# Fitting a nanobody to a Paenibacillus S-layer homology protein

How does a binder grip a surface that is greasy in one spot and charged in the next? This site, on an S-layer homology domain-containing protein from Paenibacillus, offers a helix where alanines and a phenylalanine sit beside glutamates. Covering the nonpolar part sheds water favorably, but any carboxylate buried along with it needs a polar partner.

Target sequence: MKGVSSSEFHPEENLTGAQGIELIVRTMQLSLAAIDFNQAPTADGFFTNVKNDAWYAESFVIAHYNGLDLPADIDPNKPLTREQFAHYLVQALEKTGQYPLIKMYINIQDEKDITVDYQGTIQRALLYKIVALDAEGNFHPQQVVNRAEAAAILFAAHEFVETHKDNGEAGAPEEPATSAPATA

Starting nanobody: EVQLVESGGGLVQAGGFLRLSCELRGSDLSRYSMAWFRQAPGKEREFVAGMLRSGVSMEFVKGRFTISRDNAKSTVYLQMSSLKPEDTAIYFCARRDPSGSTSTGFGFDYWGRGTQVTVSS

In silico complex, binder last:
């Protein structure tokens, strides 16, 4: 069988929830290693639509325990929107370390189209420069993310983490209170 | 002016090897994260591998493709092994836009013209 490979339908153009969450977990190198379990956790204990033997089941468990707020009824076959992908990626990214608080608001022309609970994480995604607004100032939060765009966003997130990888306790000075303003 | 020039593509039998090269001209390679993308006919362009300016890599064709760089030669490489017919595509080198991204180019501000890789069965 083809494993995670696409069928001849549009799986390569669109990123399913399963593919998106697995990529986020893998790229941010999230794990369960810091958690002491009395018994092995299972995906179907948290998610009604995730079978324990699915190829992505472990990634969903890892995401859950690392603070990604995936809904219990998430459909792993449904394509992710740009705001969903960015939201979960920021949650994962912020688990990897403490990053500067940026007290700056970026004006988003289509802000009303962003899910209310995601507005904070989308602002941070823009300030971290892992996503960007288009020339008209729009984010396009409801647009489905494709594989090429997702990979580029993940690469930008990886770049952000590596350039700010100083969780460094020994030898690391206090960072300044703010970074330079980020505008698109 | 900034220019990316790919080379090293060609026809190779399945199971074979190729090394692609991408020379960055008009800019200091050591200051940029770089990536390889590929595009097969009729398909979307896909990310293959990237390397941060720090030297840390991210590779999506795990175990078969490796990205590297030589800052002195201003060149990024993609070492391709165990090639399969499904690897047939035009391979593009791209430079990461350090200022963030636009709606186009996936956060990459310069792209090469690409080099063709064809893997025969």
């Amino acid at each position: 069988m083809k494993g995670v490979s696409s069928s001849e339908f549009h799986p390569e153009e669109n990123l399913t929830g399963a593919q998106g969450i697995e990529l986020i977990v893998r790229t941010m190198q999230l794990s369960l290693a810091a958690i002491d379990f009395n018994q092995a956790p299972t995906a179907d204990g948290f998610f009604t639509n995730v079978k324990n033997d699915a190829w992505y089941a472990e990634s969903f468990v890892i995401a859950h325990y690392n603070g990604l707020d995936l809904p219990a009824d998430i459909d792993p076959n449904k394509p992710l929107t740009r705001e969903q992908f960015a939201h979960y990626l920021v949650q994962a990214l912020e688990k990897t370390g403490q990053y500067p608080l940026i007290k700056m608001y970026i004006n988003i022309q289509d802000e009303k189209d962003i899910t209310v609970d995601y507005q904070g994480t989308i602002q941070r995604a823009l300030l971290y420069k892992i996503v960007a607004l288009d020339a008209e100032g729009n984010f396009h939060p409801q647009q489905v993310v494709n594989r090429a765009e997702a990979a580029a966003i993940l690469f930008a997130a990886h770049e952000f983490v590596e350039t700010h990888k100083d969780n460094g306790e020994a030898g690391a000075p206090e960072e300044p209170a703010t970074s330079a303003p980020a505008t698109a | 002016e900034v220019q990316l020039v790919e080379s090293g593509g060609g026809l190779v039998q399945a199971g074979g090897f190729l090394r692609l090269s991408c020379e960055l001209r008009g800019s200091d390679l050591s200051r940029y994260s770089m990536a390889w993308f590929r595009q097969a006919p009729g398909k979307e362009r896909e990310f293959v591998a990237g390397m941060l300016r720090s030297g840390v890599s991210m590779e999506f064709v795990k175990g078969r493709f490796t990205i590297s760089r030589d800052n002195a030669k201003s060149t990024v490489y993609l070492q391709m092994s165990s090639l399969k017919p499904e690897d047939t595509a035009i391979y593009f080198c791209a430079r990461r836009d350090p200022s963030g991204s636009t709606s186009t180019g996936f956060g990459f501000d310069y792209w090469g013209r690409g080099t063709q890789v064809t893997v025969s069965s």

Numbering is sequential along each chain and follows no antibody scheme. All structures and binding effects here are predicted by computer, and none is measured in a lab.

At the start, the binder's S33, F47, L52, M58 and F108 surround target F155, while its S33 and R96 make polar contacts with target E159. Each variant is built on the best design so far, the incumbent, and compared with it.

1. S57K/F106L changes a CDR2 serine with no stable contact and a CDR3 phenylalanine resting on target A148, E149 and A152. Modelled against the target, the variant gains affinity. The pose shifts, L106 touches only A152, and K57 finds no lasting partner. Leucine may fit the helix more comfortably, but neither swap can be credited alone. Both carry forward.

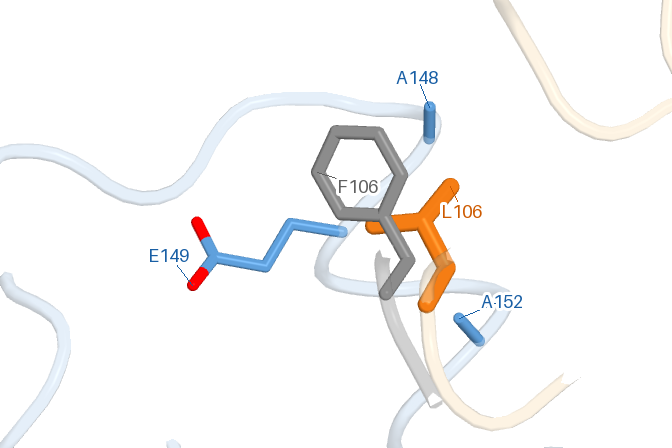
F106L beside target A148, E149 and A152, with the old side chain gray, the new one orange and target residues blue. Throughout, dashed lines are the polar contacts of just the one model drawn; the text follows the consensus of the predictions, so the two can differ.

2. M58L replaces a CDR2 methionine lying against target L154 and F155. The binder is predicted to hold on about as tightly. L58 keeps F155 but loses L154, and the shifted binder also gives up contacts with target E13 and K129. These losses don't explain the even result. M58 stays.

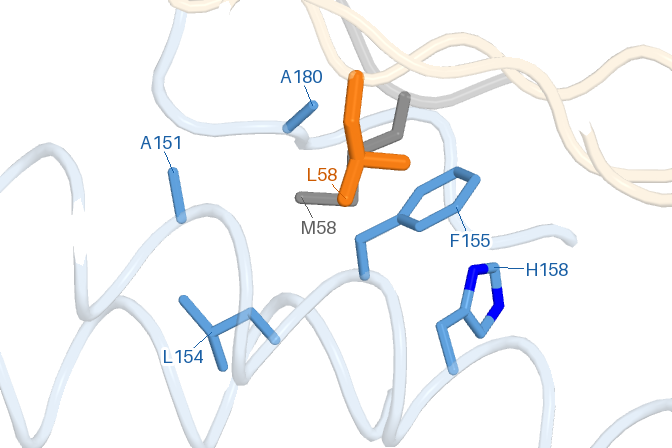
M58L among target A151, L154, F155 and H158.

3. R96I removes a CDR3 arginine that leans on target F155 and A156 and forms a salt bridge with E159. The prediction is a major setback. No reliable binding arrangement emerges. Isoleucine is nonpolar and cannot pair with a carboxylate, so the missing salt bridge is a plausible cause. R96 remains.

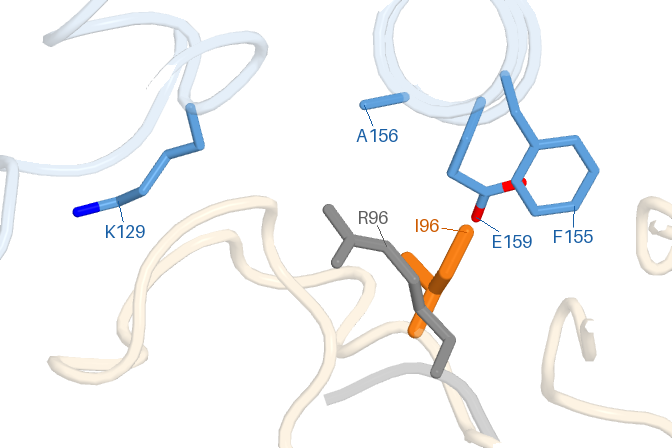
R96I with target K129, F155, A156 and E159.

4. L52R puts a positive charge in CDR2, where leucine touches target F155, H158, E159 and E162. The computed result is a large loss in affinity, with no trustworthy placement of the binder. Despite the attraction of nearby glutamates, arginine may be too long for this space. The swap is dropped.

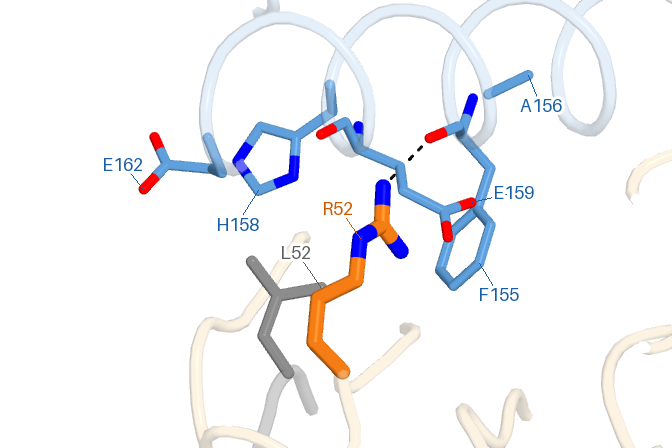
L52R with target F155, H158, E159 and E162.

5. S33D/S54A alters two serines: S33 in CDR1 touches target F155 and hydrogen bonds to E159, while S54 in CDR2 grazes E162. The variant is expected to bind far less tightly, and its position on the target is uncertain. Aspartate could repel E159, though S54A may contribute too. Both serines stay.

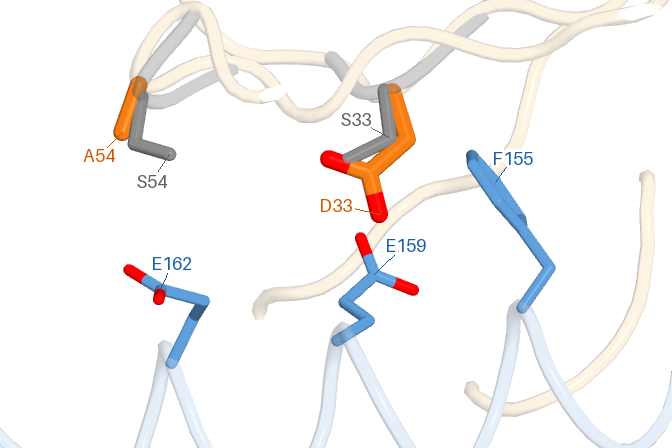
S33D/S54A laid onto the incumbent's pose, with target F155, E159 and E162.

6. S33L/L52Q changes the serine bonded to target E159 and the leucine spanning F155, H158, E159 and E162. In the prediction, this is a severe setback, leaving no dependable pose to inspect. Leucine at 33 adds bulk and removes a hydroxyl, and glutamine may fit poorly at 52, but their effects cannot be separated. Neither is kept.

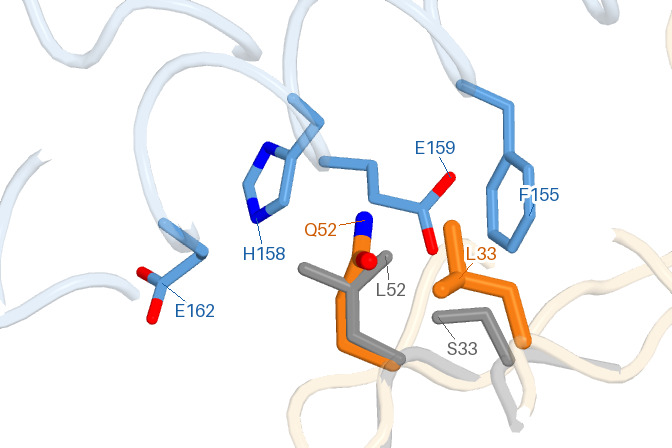
S33L/L52Q overlaid on the incumbent's pose, near target F155, H158, E159 and E162.

7. G50R adds a long side chain to CDR2, where glycine just brushes target F155. The calculation gives a steep drop in affinity and no convincing complex. Glycine probably leaves room for the target's ring, which arginine would crowd. The incumbent stands.

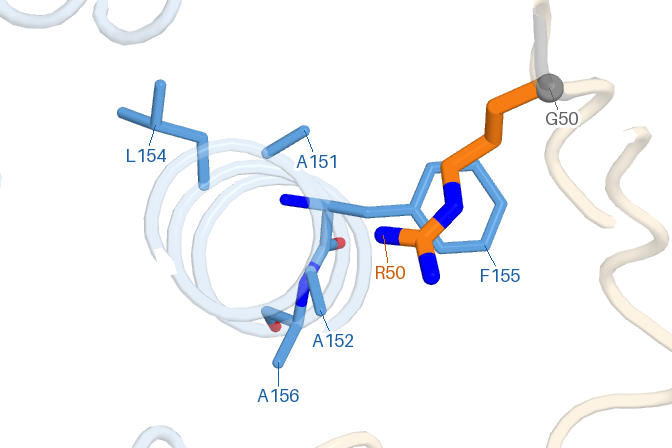
G50R placed on the incumbent's pose, with target A151, A152, L154, F155 and A156.

8. L52T puts a smaller, polar residue in place of the leucine contacting target F155, H158, E159 and E162. The binder is predicted to grip more tightly. T52 still meets F155 and E159 and now hydrogen bonds to E162, although the shifted pose costs binder S99 its backbone bond to target K129. A hydroxyl on a short side chain seems to suit this acidic spot without demanding extra room. This becomes the incumbent.

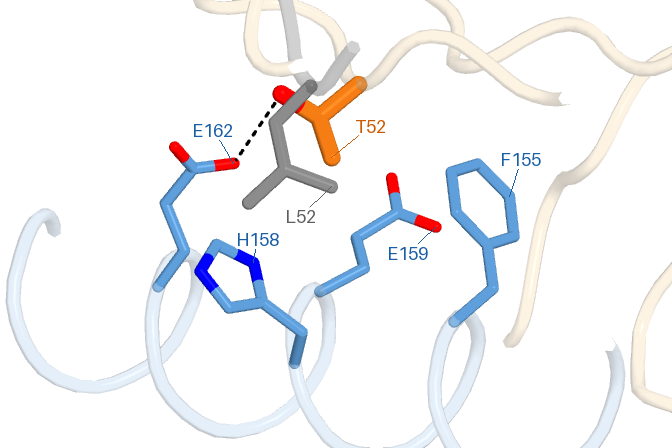
L52T beside target F155, H158, E159 and E162.

9. T104F enlarges a CDR3 threonine that only skims target A132, L133 and D134. By the prediction, it is an improvement. The binder adjusts, and F104 settles against L133 and D134. The ring probably covers loop surface that threonine hardly reaches, extending the grip beyond the helix. The swap carries forward.

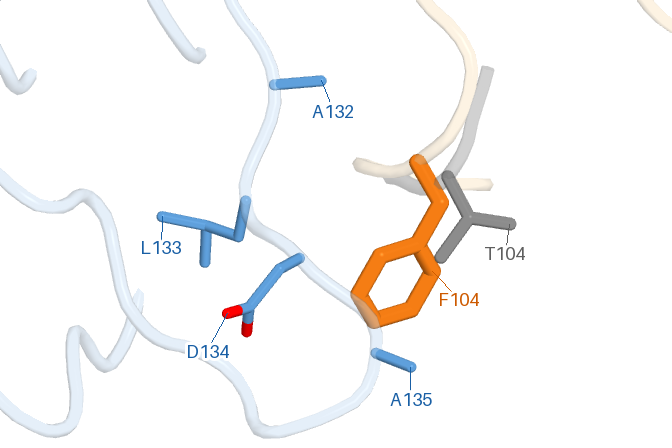
T104F near target A132, L133, D134 and A135, with the old binder laid onto the new pose.

10. Y110S trims a CDR3 tyrosine that has no consistent target contact. Computed affinity is essentially unchanged. The pose moves, but S110 finds no partner either, suggesting that this position lies outside the working interface. The incumbent keeps Y110.

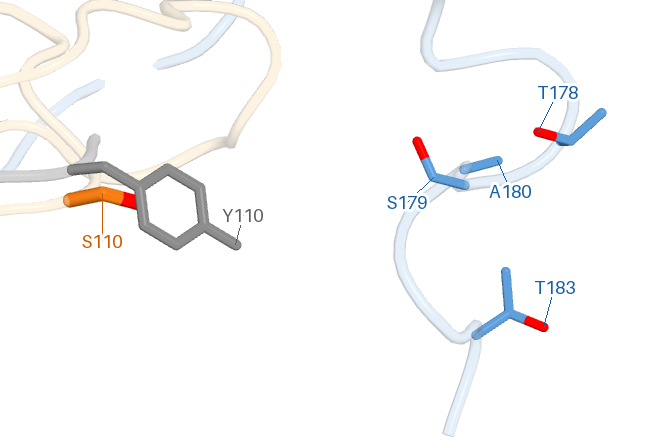
Y110S with target T178, S179, A180 and T183.

11. F104D trades the ring lying on target L133 and D134 for a short acid. The binder is expected to hold much more weakly. D104 only grazes target A132, and as the binder moves, its K43 loses a salt bridge to target E12 and its E46 leaves P11, though its R96 gains contact with F155. Lost nonpolar packing and repulsion from D134 are both plausible causes. F104 stays.

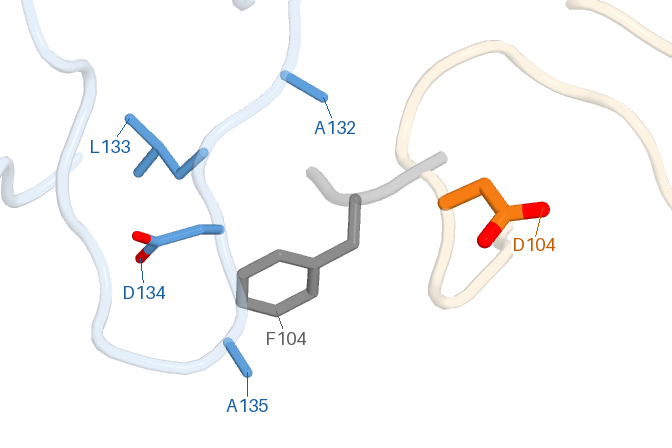
F104D beside target A132, L133, D134 and A135.

12. L106S shrinks a CDR3 leucine that by now nestles among target I130, V131, A132 and A152. The modelled outcome is a large setback. S106 makes only glancing contact with target K129, binder F104 slips off L133, and the salt bridge from binder K43 breaks. This position apparently needs enough nonpolar bulk to fill the space between loop and helix. L106 is retained.

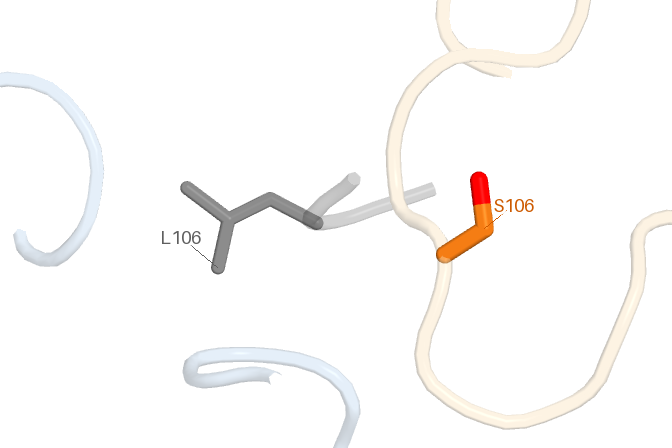
L106S, with the old binder laid onto the new pose and no target residue near enough to draw.

13. Y32R/R96G adds an arginine to CDR1 and removes one from CDR3. Y32 brushes target A172 and P173, while R96 touches A156, pairs with E159 and hydrogen bonds to the backbone of K129. Predicted affinity falls sharply, and the binder cannot be placed with confidence. As with R96I, losing the salt bridge is a reasonable suspect, but Y32R may do harm of its own. Both are discarded.

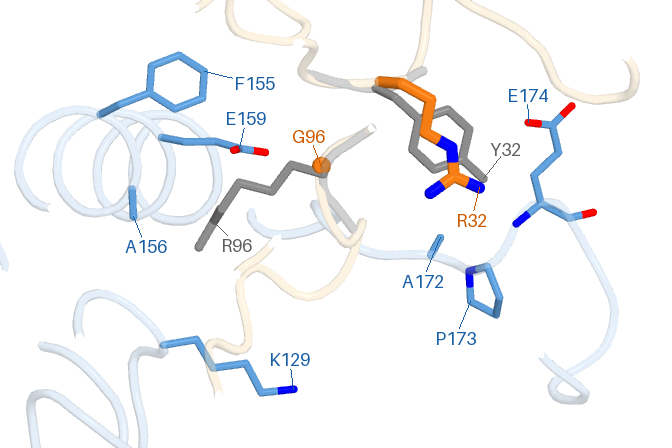
Y32R/R96G on the incumbent's pose, with target K129, A156, E159, A172 and P173.

14. D97L/S101N changes two CDR3 residues, an aspartate with no regular target partner and a serine lightly touching target K129. The variant is predicted to bind much less tightly. L97 skims target E174, E175 and A177, N101 still brushes K129, and the shifted framework loses its contacts with P11 and E12. The local contacts explain little; one or both swaps may disturb the shape of CDR3. Neither is adopted.

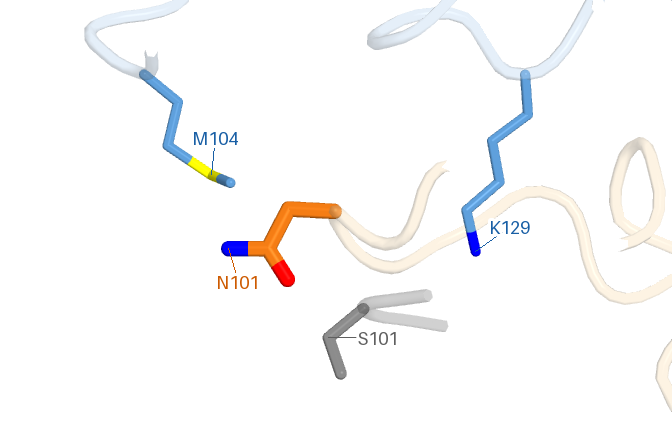
S101N near target M104 and K129, with the old binder laid onto the new pose.

15. S54G removes a CDR2 side chain that now hydrogen bonds to target E162. The prediction is a wash. G54 bonds to E162 through its backbone, which may replace the hydroxyl's contribution. In the shifted pose, binder K84 pairs with target E8, but binder E86 brings a like charge close to it. S54 stays.

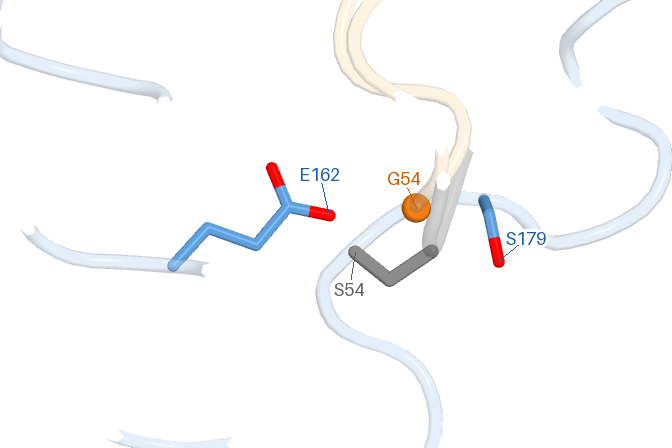
S54G with target E162 and S179.

The best design overall is variant 9, carrying L52T/S57K/T104F/F106L. It is predicted to bind far better than the start, with moderate confidence in the modelled interface.

Final nanobody: EVQLVESGGGLVQAGGFLRLSCELRGSDLSRYSMAWFRQAPGKEREFVAGMTRSGVKMEFVKGRFTISRDNAKSTVYLQMSSLKPEDTAIYFCARRDPSGSTSFGLGFDYWGRGTQVTVSS

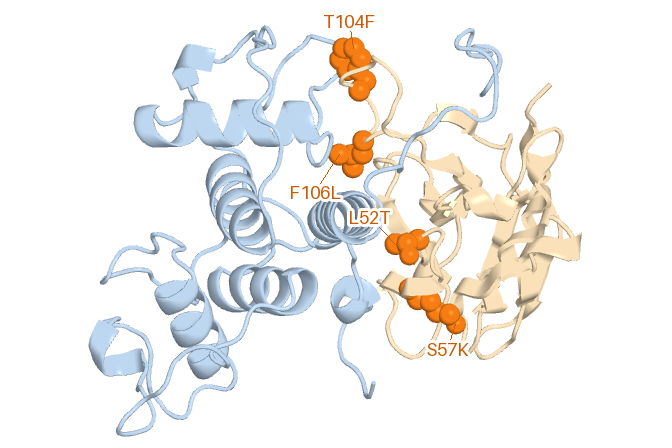
The final complex, with the target pale blue, the binder pale orange and the side chains of L52T/S57K/T104F/F106L as orange spheres.

So what does this target want? The predictions favor a nonpolar cover over its helix from A151 to F155, supplied here by the binder's F47, M58, F60 and F108, with leucine also tolerated at 58. Beside that cover, they favor well-placed polar partners for the acids: binder S33 and R96 for target E159, and a compact threonine at 52 for target E162, which position 54 can also reach through either side chain or backbone. Along the target loop from I130 to D134, they favor hydrophobic CDR3 side chains, with a ring at 104 and leucine at 106.

The changes they disfavor are long side chains at binder positions 50 and 52, an acid at 104 and a small polar residue at 106. Every variant that replaces S33 or R96 also fares badly, although S33 changes only alongside other swaps. Even peripheral CDR3 positions such as 97 and 101 deserve caution. Positive charge alone does not satisfy this acidic site in the predictions, and each polar group appears to need both a partner and room to fit.